# Side-chain substitutions in a minibinder against a cupin type-2 domain-containing protein

The target was a cupin type-2 domain-containing protein from Bacteria candidate phyla.

Target sequence: MSIQKISQKEAVNHNTEAYDGWFYQFPNIDNGRSIIYAEVTGDHGQRVIGDKPRFYFIIDGEGEFTVNGDKTIGKAGDVIIIPPNATYSYFATKPVLKLVLFMDLIDLSKLPPSKK

Starting binder sequence: GKDLEEVRRALKEAIAASPYLIERAKRSLYSMIDSKSLDELIEWLYWQVYDVSEDLRPTFFEAYEDLEEEKERLAR

In silico complex, binder last:
Amino acid sequence: MSIQKISQKEAVNHNTEAYDGWFYQFPNIDNGRSIIYAEVTGDHGQRVIGDKPRFYFIIDGEGEFTVNGDKTIGKAGDVIIIPPNATYSYFATKPVLKLVLFMDLIDLSKLPPSKK
Amino acid sequence: GKDLEEVRRALKEAIAASPYLIERAKRSLYSMIDSKSLDELIEWLYWQVYDVSEDLRPTFFEAYEDLEEEKERLAR
Repeated sequence: MSIQKISQKEAVNHNTEAYDGWFYQFPNIDNGRSIIYAEVTGDHGQRVIGDKPRFYFIIDGEGEFTVNGDKTIGKAGDVIIIPPNATYSYFATKPVLKLVLFMDLIDLSKLPPSKK
Repeated sequence: GKDLEEVRRALKEAIAASPYLIERAKRSLYSMIDSKSLDELIEWLYWQVYDVSEDLRPTFFEAYEDLEEEKERLAR
């Protein structure tokens, strides 16, 4: 089997004023996975995730994460784990917050259009 | 098209039926849906559609589209 590579140019860019994300999709690996590289300058907003966990690996900058009411600071080299069914939010405390998110596969055809 | 209250009801009915959410998570979603204005709900749905389980994603995306249409209608 050949090495598989998805370059950033091939990733789907999706963004708002405070968030710039590149979505790498792996539909045929381990029931489908997504990896997202993101650059965050503001508040991600409060969300509730479904039945799959998420893993935020912090690359640079700092963010304050709130997960089910508990707060922590994410710094470079840290992993923040969002458990299934969590209500969570985060915002950049030392922008630009650069991170890699590991999550379940997203159907990109059902996303609203990019706002940039 | 659906107005704001019809969209809130449709979202909550779908959430209530989901087997992938525990009651605490469902109540958190109900609270967010009920407390947000039209503009706030559109902004929230823009990203929340990424976060819900697969069973809810079509309903959440349809809600986003319905509210964008309602906002446009009210601006006329």

Nothing was measured in the laboratory: all structures were computed, and each effect was judged from the predicted interface.

## The helix 3 core and its flanks

Trial 1 introduced p.Ile22Asp and p.Tyr50Phe into the starting binder, the initial reference. Loop residue Ile22 lay against target Asn85, while Tyr50 in helix 3 hydrogen-bonded to target His14 and touched Phe23, Ile106 and Leu111. Predicted binding was stronger, and the variant became the reference. Asp22 kept the loop contacts; Phe50 lost its hydrogen bonds but added target Met103. This hydrophobic patch may prefer a ring without a hydroxyl, although neither substitution was tested alone.

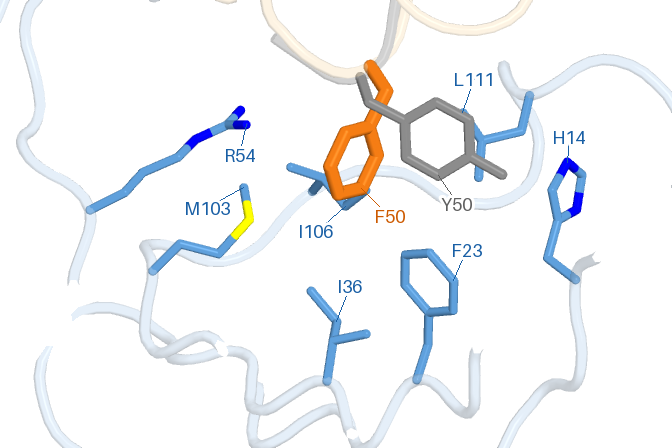
p.Tyr50Phe near target His14, Phe23 and Met103, with the old side chain gray, the new orange and target residues blue. Only one of the repeated predictions is pictured each time, with dashes for its possible hydrogen bonds; a bond that most other predictions lack is treated as absent in the text.

Trial 2 combined p.Ala25Leu, in helix 2 beside target Asn85, with p.Asp51Glu, whose aspartate formed salt bridges from helix 3 to target Arg47 and Arg54. Predicted binding was much weaker. Glu51 bridged only to Arg54, Leu25 reached target Val48 and Ala86, and the binder loop lost its backbone hydrogen bonds to Asn85. The longer side chains may have displaced the binder.

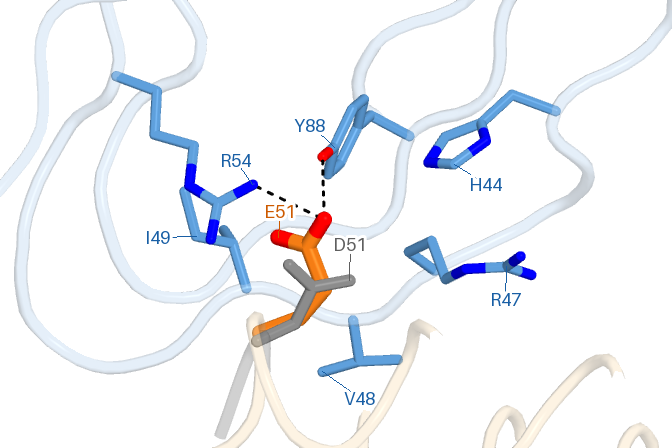
p.Asp51Glu beside target Arg47, Arg54 and Tyr88.

In trial 3, p.Leu21Ser, p.Met32Gln and p.Phe61Glu replaced residues that respectively grazed target Ile49 and Asn85, covered Gln46 and Val48, and touched Lys110. The modelled binding became far weaker. Ser21 hydrogen-bonded to Asn85, but Gln32 left Val48, and binder Tyr46 lost its bond to target His14. Removing several hydrophobic side chains together was a plausible cause.

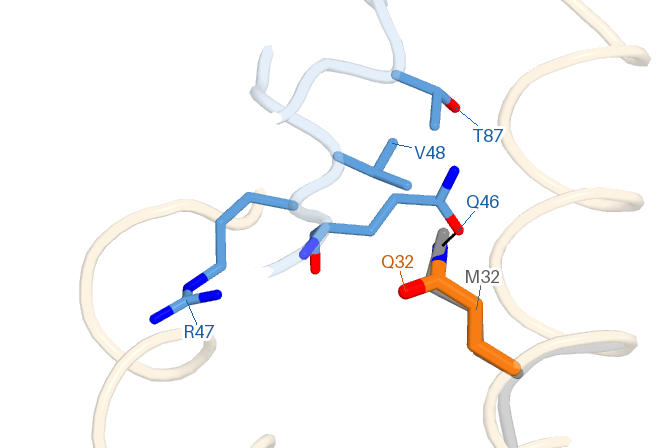
p.Met32Gln beside target Gln46 and Val48.

Trial 4 made p.Glu43Ile and p.Tyr46Phe in helix 3. Glu43 had no stable partner, whereas Tyr46 hydrogen-bonded to target His14 and the backbone of Pro113 and Lys115. Binding was predicted to be much weaker. Phe46 still lay against this surface but made none of those bonds, suggesting that the hydroxyl mattered, though Ile43 may have contributed.

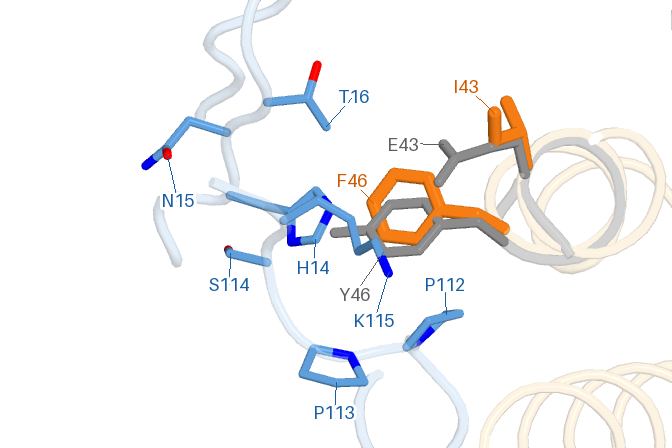
p.Tyr46Phe and p.Glu43Ile with target His14, Pro113 and Lys115.

Trial 5 comprised p.Asp22Ser and p.Ala25Leu, both facing target Asn85, and p.Gln48Ser, whose glutamine hydrogen-bonded to the backbone of target Val48. Predicted binding was far weaker, and the binder could not be placed reliably. Leucine may have crowded the interface, as suspected in trial 2, or Ser48 may have been too short to reach Val48.

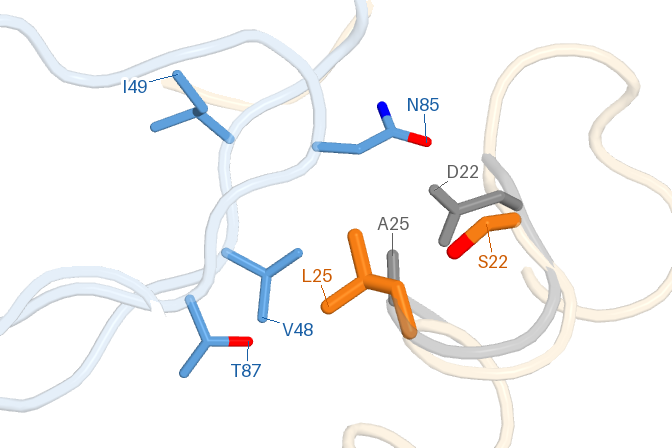
p.Ala25Leu and p.Asp22Ser, overlaid on the reference pose, near target Val48 and Asn85.

Trial 6 brought together p.Asp3Glu, away from the interface, p.Tyr46Arg, facing target His14 and the Pro112–Lys115 loop, and p.Phe61Val, against target Lys110. Predicted binding was essentially unchanged, so the reference stood. Arg46 retained the bond to the Pro113 backbone despite the nearby positive charge of Lys115, and Val61 still touched Lys110. Binder Arg24 gained a bond to the target Asn85 backbone. A hydrogen-bond donor at position 46 may therefore matter more than a ring.

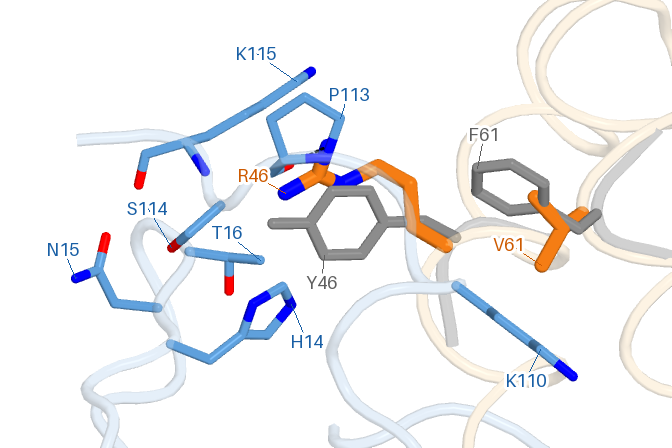
p.Tyr46Arg and p.Phe61Val with target Lys110, Pro113 and Lys115.

In trial 7, the substitutions were p.Ala25Val, p.Trp47Phe and p.Ser53Lys. Ala25 adjoined target Asn85, Trp47 rested on target His14, Thr16, Tyr19 and Arg47, and Ser53 skimmed target Gly50. Much weaker binding was predicted, with no dependable arrangement of the complex. A smaller ring at 47 or branching at 25 could have spoiled the fit.

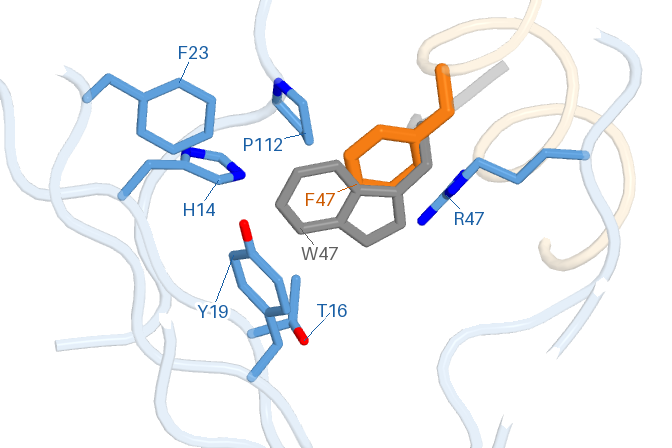
p.Trp47Phe among target His14, Thr16, Tyr19 and Arg47.

## Helix 2 and the hydrophobic contacts

Trial 8 tested p.Arg24Phe, p.Leu29Gln and p.Glu43Ser. Arg24 bonded to the backbone of target Asn68, Leu29 covered target Val48, and Glu43 lacked a lasting contact. Predicted binding proved far weaker. The binder's position became uncertain, perhaps because a polar contact and a hydrophobic one had each received the opposite chemistry.

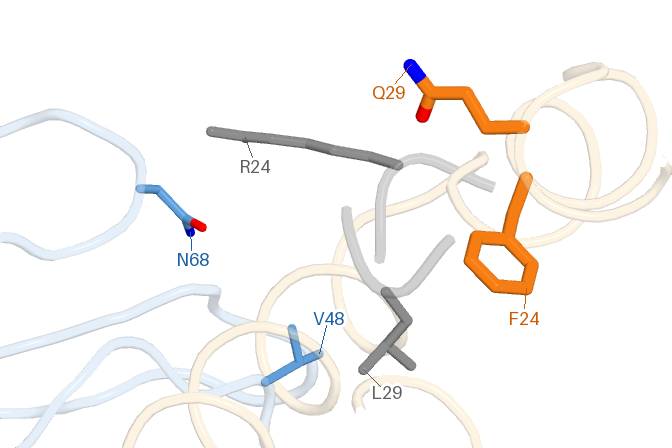
p.Arg24Phe and p.Leu29Gln, overlaid on the reference pose, near target Val48 and Asn68.

Trial 9 applied p.Leu21Met, p.Phe50Ile and p.Arg57Glu. Leu21 was marginal to the interface and Arg57 had no steady partner, but Phe50 sat against target Phe23, Met103, Ile106 and Leu111. The computed binding was much weaker, and no trustworthy pose emerged. Isoleucine may have covered this patch less well than a ring, although the charge reversal at 57 could also have mattered.

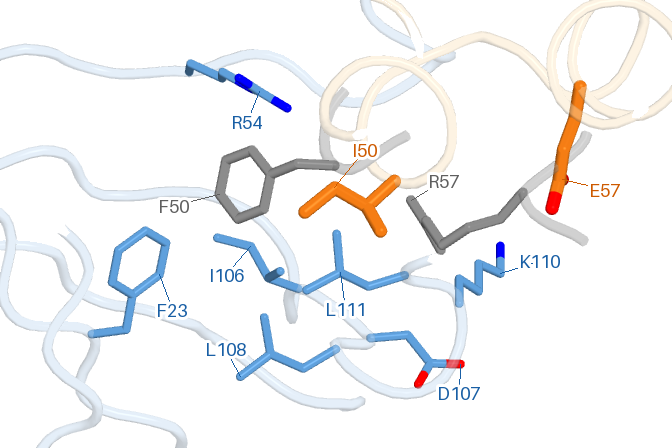
p.Phe50Ile and p.Arg57Glu with target Phe23, Arg54, Ile106 and Leu111.

Trial 10 joined p.Met32Leu, over target Gln46 and Val48, to p.Arg8Lys and p.Glu69Arg, both outside the interface. Predicted binding stayed about the same, and the variant was not retained. Leu32 touched only Gln46, suggesting that the Val48 contact was dispensable at this position.

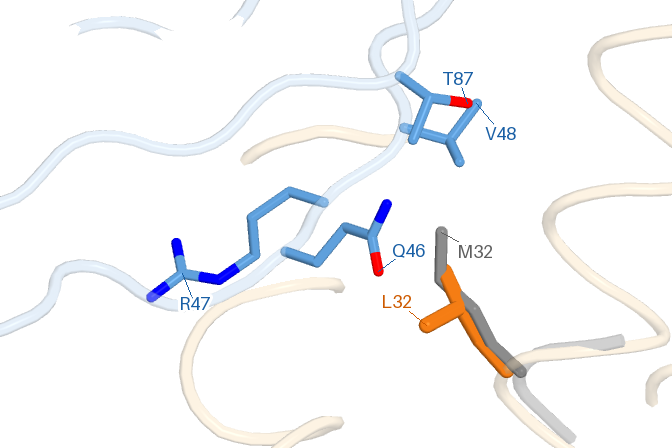
p.Met32Leu beside target Gln46 and Val48.

In trial 11, p.Leu29Phe and p.Gln48Asn altered residues contacting target Val48, while p.Tyr46Leu replaced the partner of target His14, Pro113 and Lys115. The prediction was for far weaker binding, without a well-defined complex. Leucine cannot donate a side-chain hydrogen bond, asparagine has less reach than glutamine, and phenylalanine adds bulk; any could have been responsible.

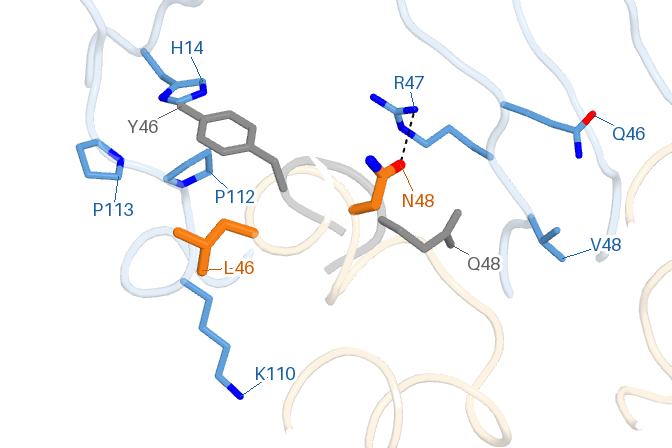
p.Tyr46Leu and p.Gln48Asn with target His14, Val48 and Pro113.

## The rim and the tryptophan site

Trial 12 introduced p.Tyr20Lys, p.Met32Leu and p.Thr59Ile. Loop residue Tyr20 leaned on target Asp51, Met32 touched target Gln46 and Val48, and Thr59 made no persistent contact. Binding was predicted to be stronger, and all three substitutions entered the reference. Lys20 formed a salt bridge with target Asp51, while the binder's own Asp51 gained a hydrogen bond to target Tyr88. Since Leu32 had appeared in a neutral variant, the new charge pair was the likeliest explanation, though it was not isolated.

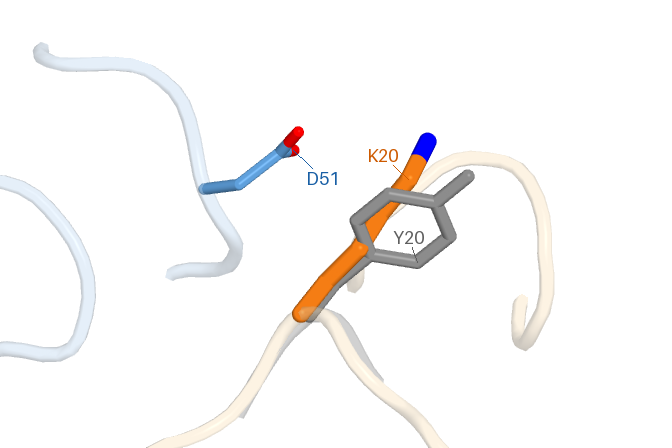
p.Tyr20Lys beside target Asp51.

Trial 13 paired p.Arg9Ala, off the interface, with p.Trp47Ser, whose indole spanned target His14, Thr16, Tyr19 and Arg47. Predicted binding became much weaker. Ser47 hydrogen-bonded to Arg47 but reached none of the others, and binder Leu32 parted from target Gln46. A small polar group apparently could not replace the broad aromatic surface.

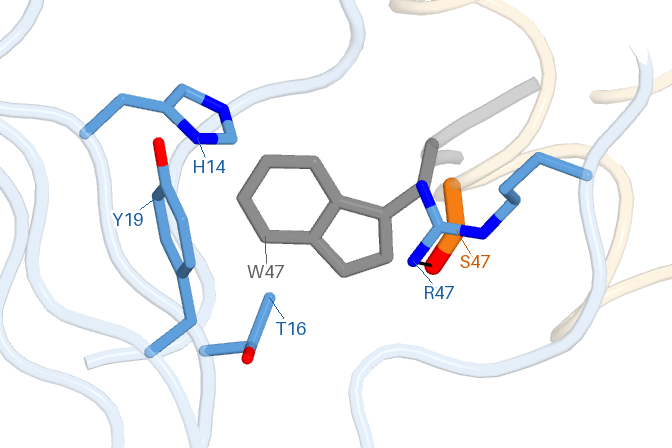
p.Trp47Ser among target His14, Thr16, Tyr19 and Arg47.

Trial 14 consisted of p.Ser28Ala, p.Phe61Leu and p.Glu65Gln. Ser28 hydrogen-bonded to target Thr87, Phe61 in helix 4 lay along target Lys110, Leu111 and Pro112, and Glu65 had no regular partner. Stronger binding was predicted, making this the reference. Ala28 gave up the hydrogen bond, Leu61 kept Lys110 and Pro112, and binder Val49 and Arg57 gained contacts with Pro112 and Lys110, respectively. Binder Tyr46 lost its bond to target Lys115. Smaller side chains may have allowed closer seating, but the contacts gave no clear explanation.

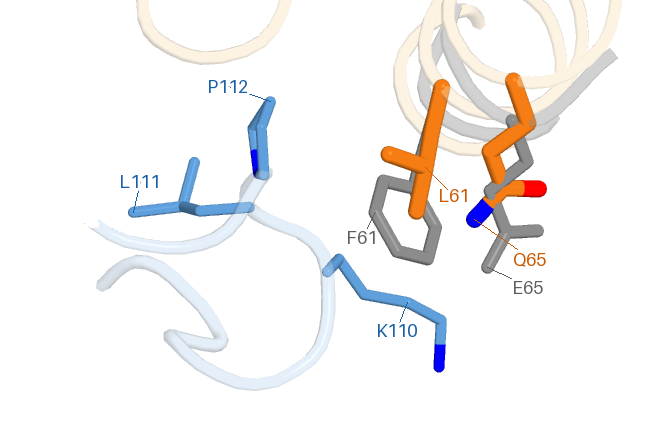
p.Phe61Leu and p.Glu65Gln with target Lys110, Leu111 and Pro112.

Trial 15 made p.Asp22Leu, beside target Asn85, p.Glu43Asp, at an unpartnered position, and p.Tyr64His, against target Pro112. Predicted binding was weaker. Leu22 and His64 preserved their contacts and Asp43 bridged to target Lys115, but binder Lys20 lost its bonds to target Asp51 and Asn85. Disturbance of the binder loop may have outweighed the gains.

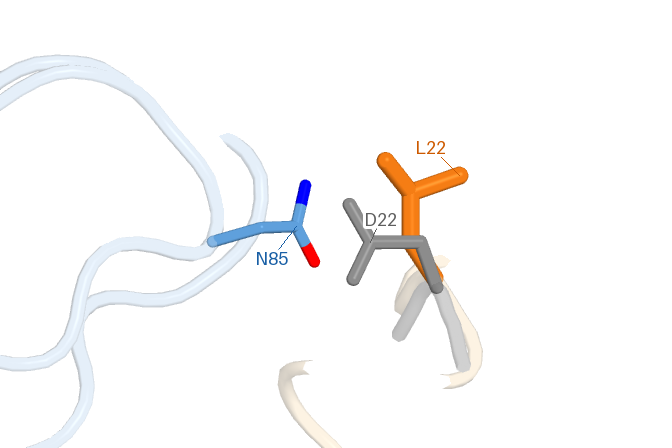
p.Asp22Leu beside target Asn85.

## Around the target's Arg47–Ile49 strand

Trial 16 combined p.Ala25Val, p.Ala28Tyr and p.Ser53Asn. Ala25 met target Asn85, Ala28 lightly brushed target Val48 and Thr87, and Ser53 just reached target Gly50 and Asp51. Modelled binding was far weaker, and the binder's placement was unresolved. As with earlier enlargements of Ala25, this face of helix 2 probably had little room for bulk.

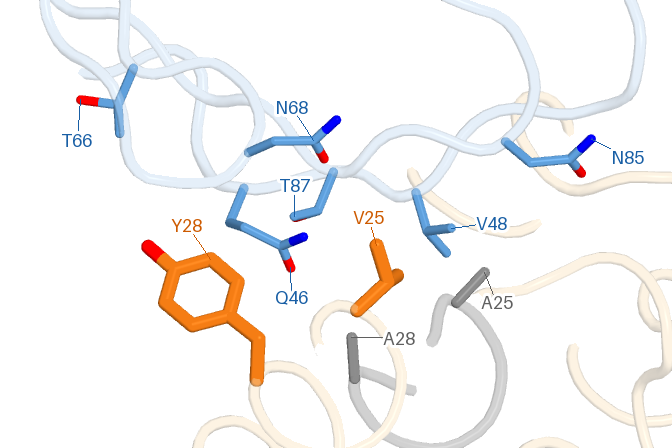
p.Ala25Val and p.Ala28Tyr with target Val48, Asn85 and Thr87.

In trial 17, p.Glu43Gly changed an unpartnered residue, p.Gln48Trp replaced the glutamine bonded to target Val48, and p.Leu61Phe restored the ring near target Lys110 and Pro112. Much weaker binding was computed, with no reliable geometry. Phe61 had been accommodated before, so suspicion fell on the bulky Trp48 or on glycine destabilizing helix 3.

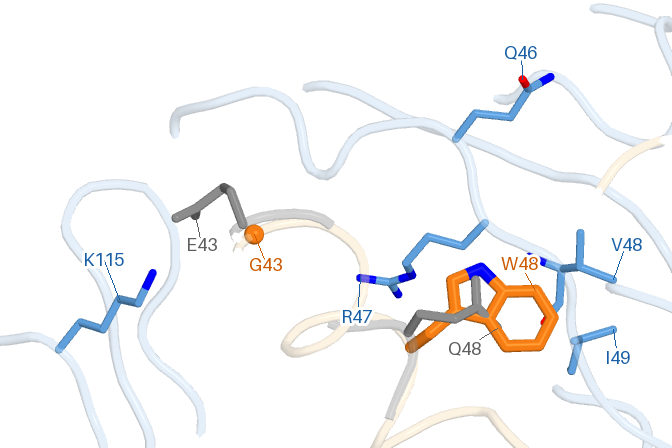
p.Gln48Trp and p.Glu43Gly, overlaid on the reference pose, near target Val48 and Lys115.

Trial 18 tested p.Asp22Gly, p.Glu43Leu and p.Asp51Glu. Asp22 contacted target Asn85, Glu43 remained free, and binder Asp51 engaged target Arg47, Gly50, Arg54 and Tyr88. Predicted binding was far weaker, and the new contacts could not be established. Together with trial 2, this suggested that glutamate was too long for the site despite its matching charge.

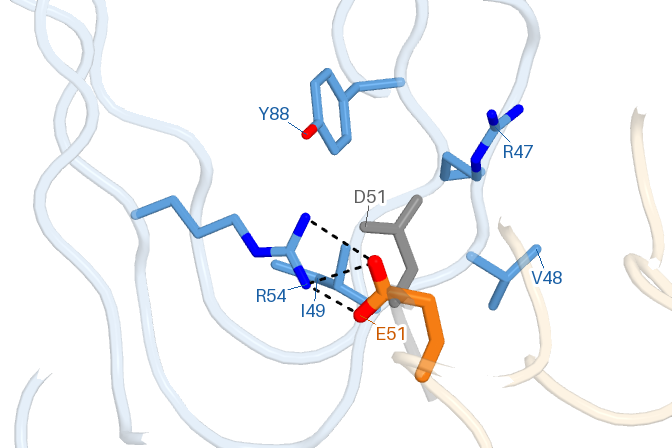
p.Asp51Glu with target Arg47, Arg54 and Tyr88.

Trial 19 applied p.Glu43Asn at the same free position, p.Asp51Ala at the partner of target Arg47 and Arg54, and p.Ser53Glu near target Gly50 and Asp51. The predicted binding was weaker. Ala51 retained only a contact with Arg47, and Asn43 hydrogen-bonded to target Lys115. Glu53 bonded to the backbone of target Asp51 but brought like charges together, and binder Lys20 lost its salt bridge. Poorer charge complementarity was the probable cause.

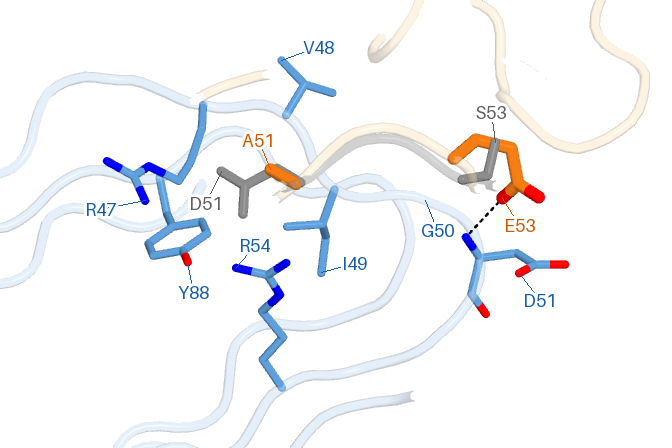
p.Asp51Ala and p.Ser53Glu with target Arg47, Asp51 and Arg54.

## The interface as a whole

The best design came from trial 14, with predicted binding much stronger than at the start. It carried p.Tyr20Lys, p.Ile22Asp, p.Ser28Ala, p.Met32Leu, p.Tyr50Phe, p.Thr59Ile, p.Phe61Leu and p.Glu65Gln.

Final binder sequence: GKDLEEVRRALKEAIAASPKLDERAKRALYSLIDSKSLDELIEWLYWQVFDVSEDLRPIFLEAYQDLEEEKERLAR

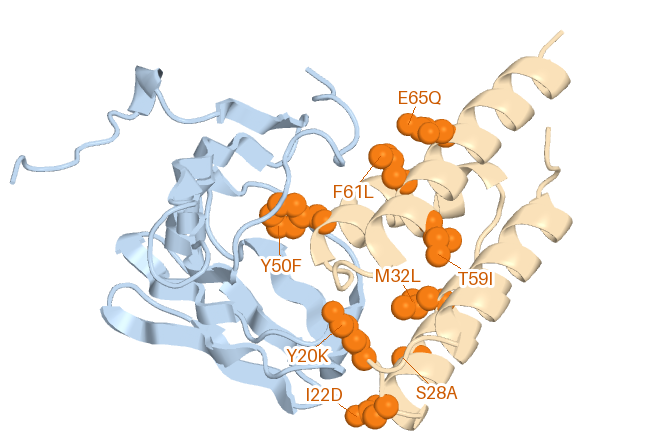
The final complex, with the target pale blue, the binder pale orange and side chains differing from the start as orange spheres.

Because substitutions came in groups, individual preferences remained inferences. The predictions favored an interface carried by binder helix 3: a hydrogen-bond donor at 46 for the target Pro113 backbone, tryptophan at 47 over target Thr16 and Tyr19, glutamine at 48 for the target Val48 backbone, phenylalanine at 50 on the hydrophobic patch, and aspartate at 51 for target Arg47 and Arg54. Around this core, they favored lysine at 20 opposite target Asp51, alanines at 25 and 28, and leucines at 29, 32 and 61. They argued against bulk at binder positions 25 and 28, nonpolar residues at 46, smaller side chains at 47 or 50, resizing Gln48, and lengthening or removing the acidic side chain at 51.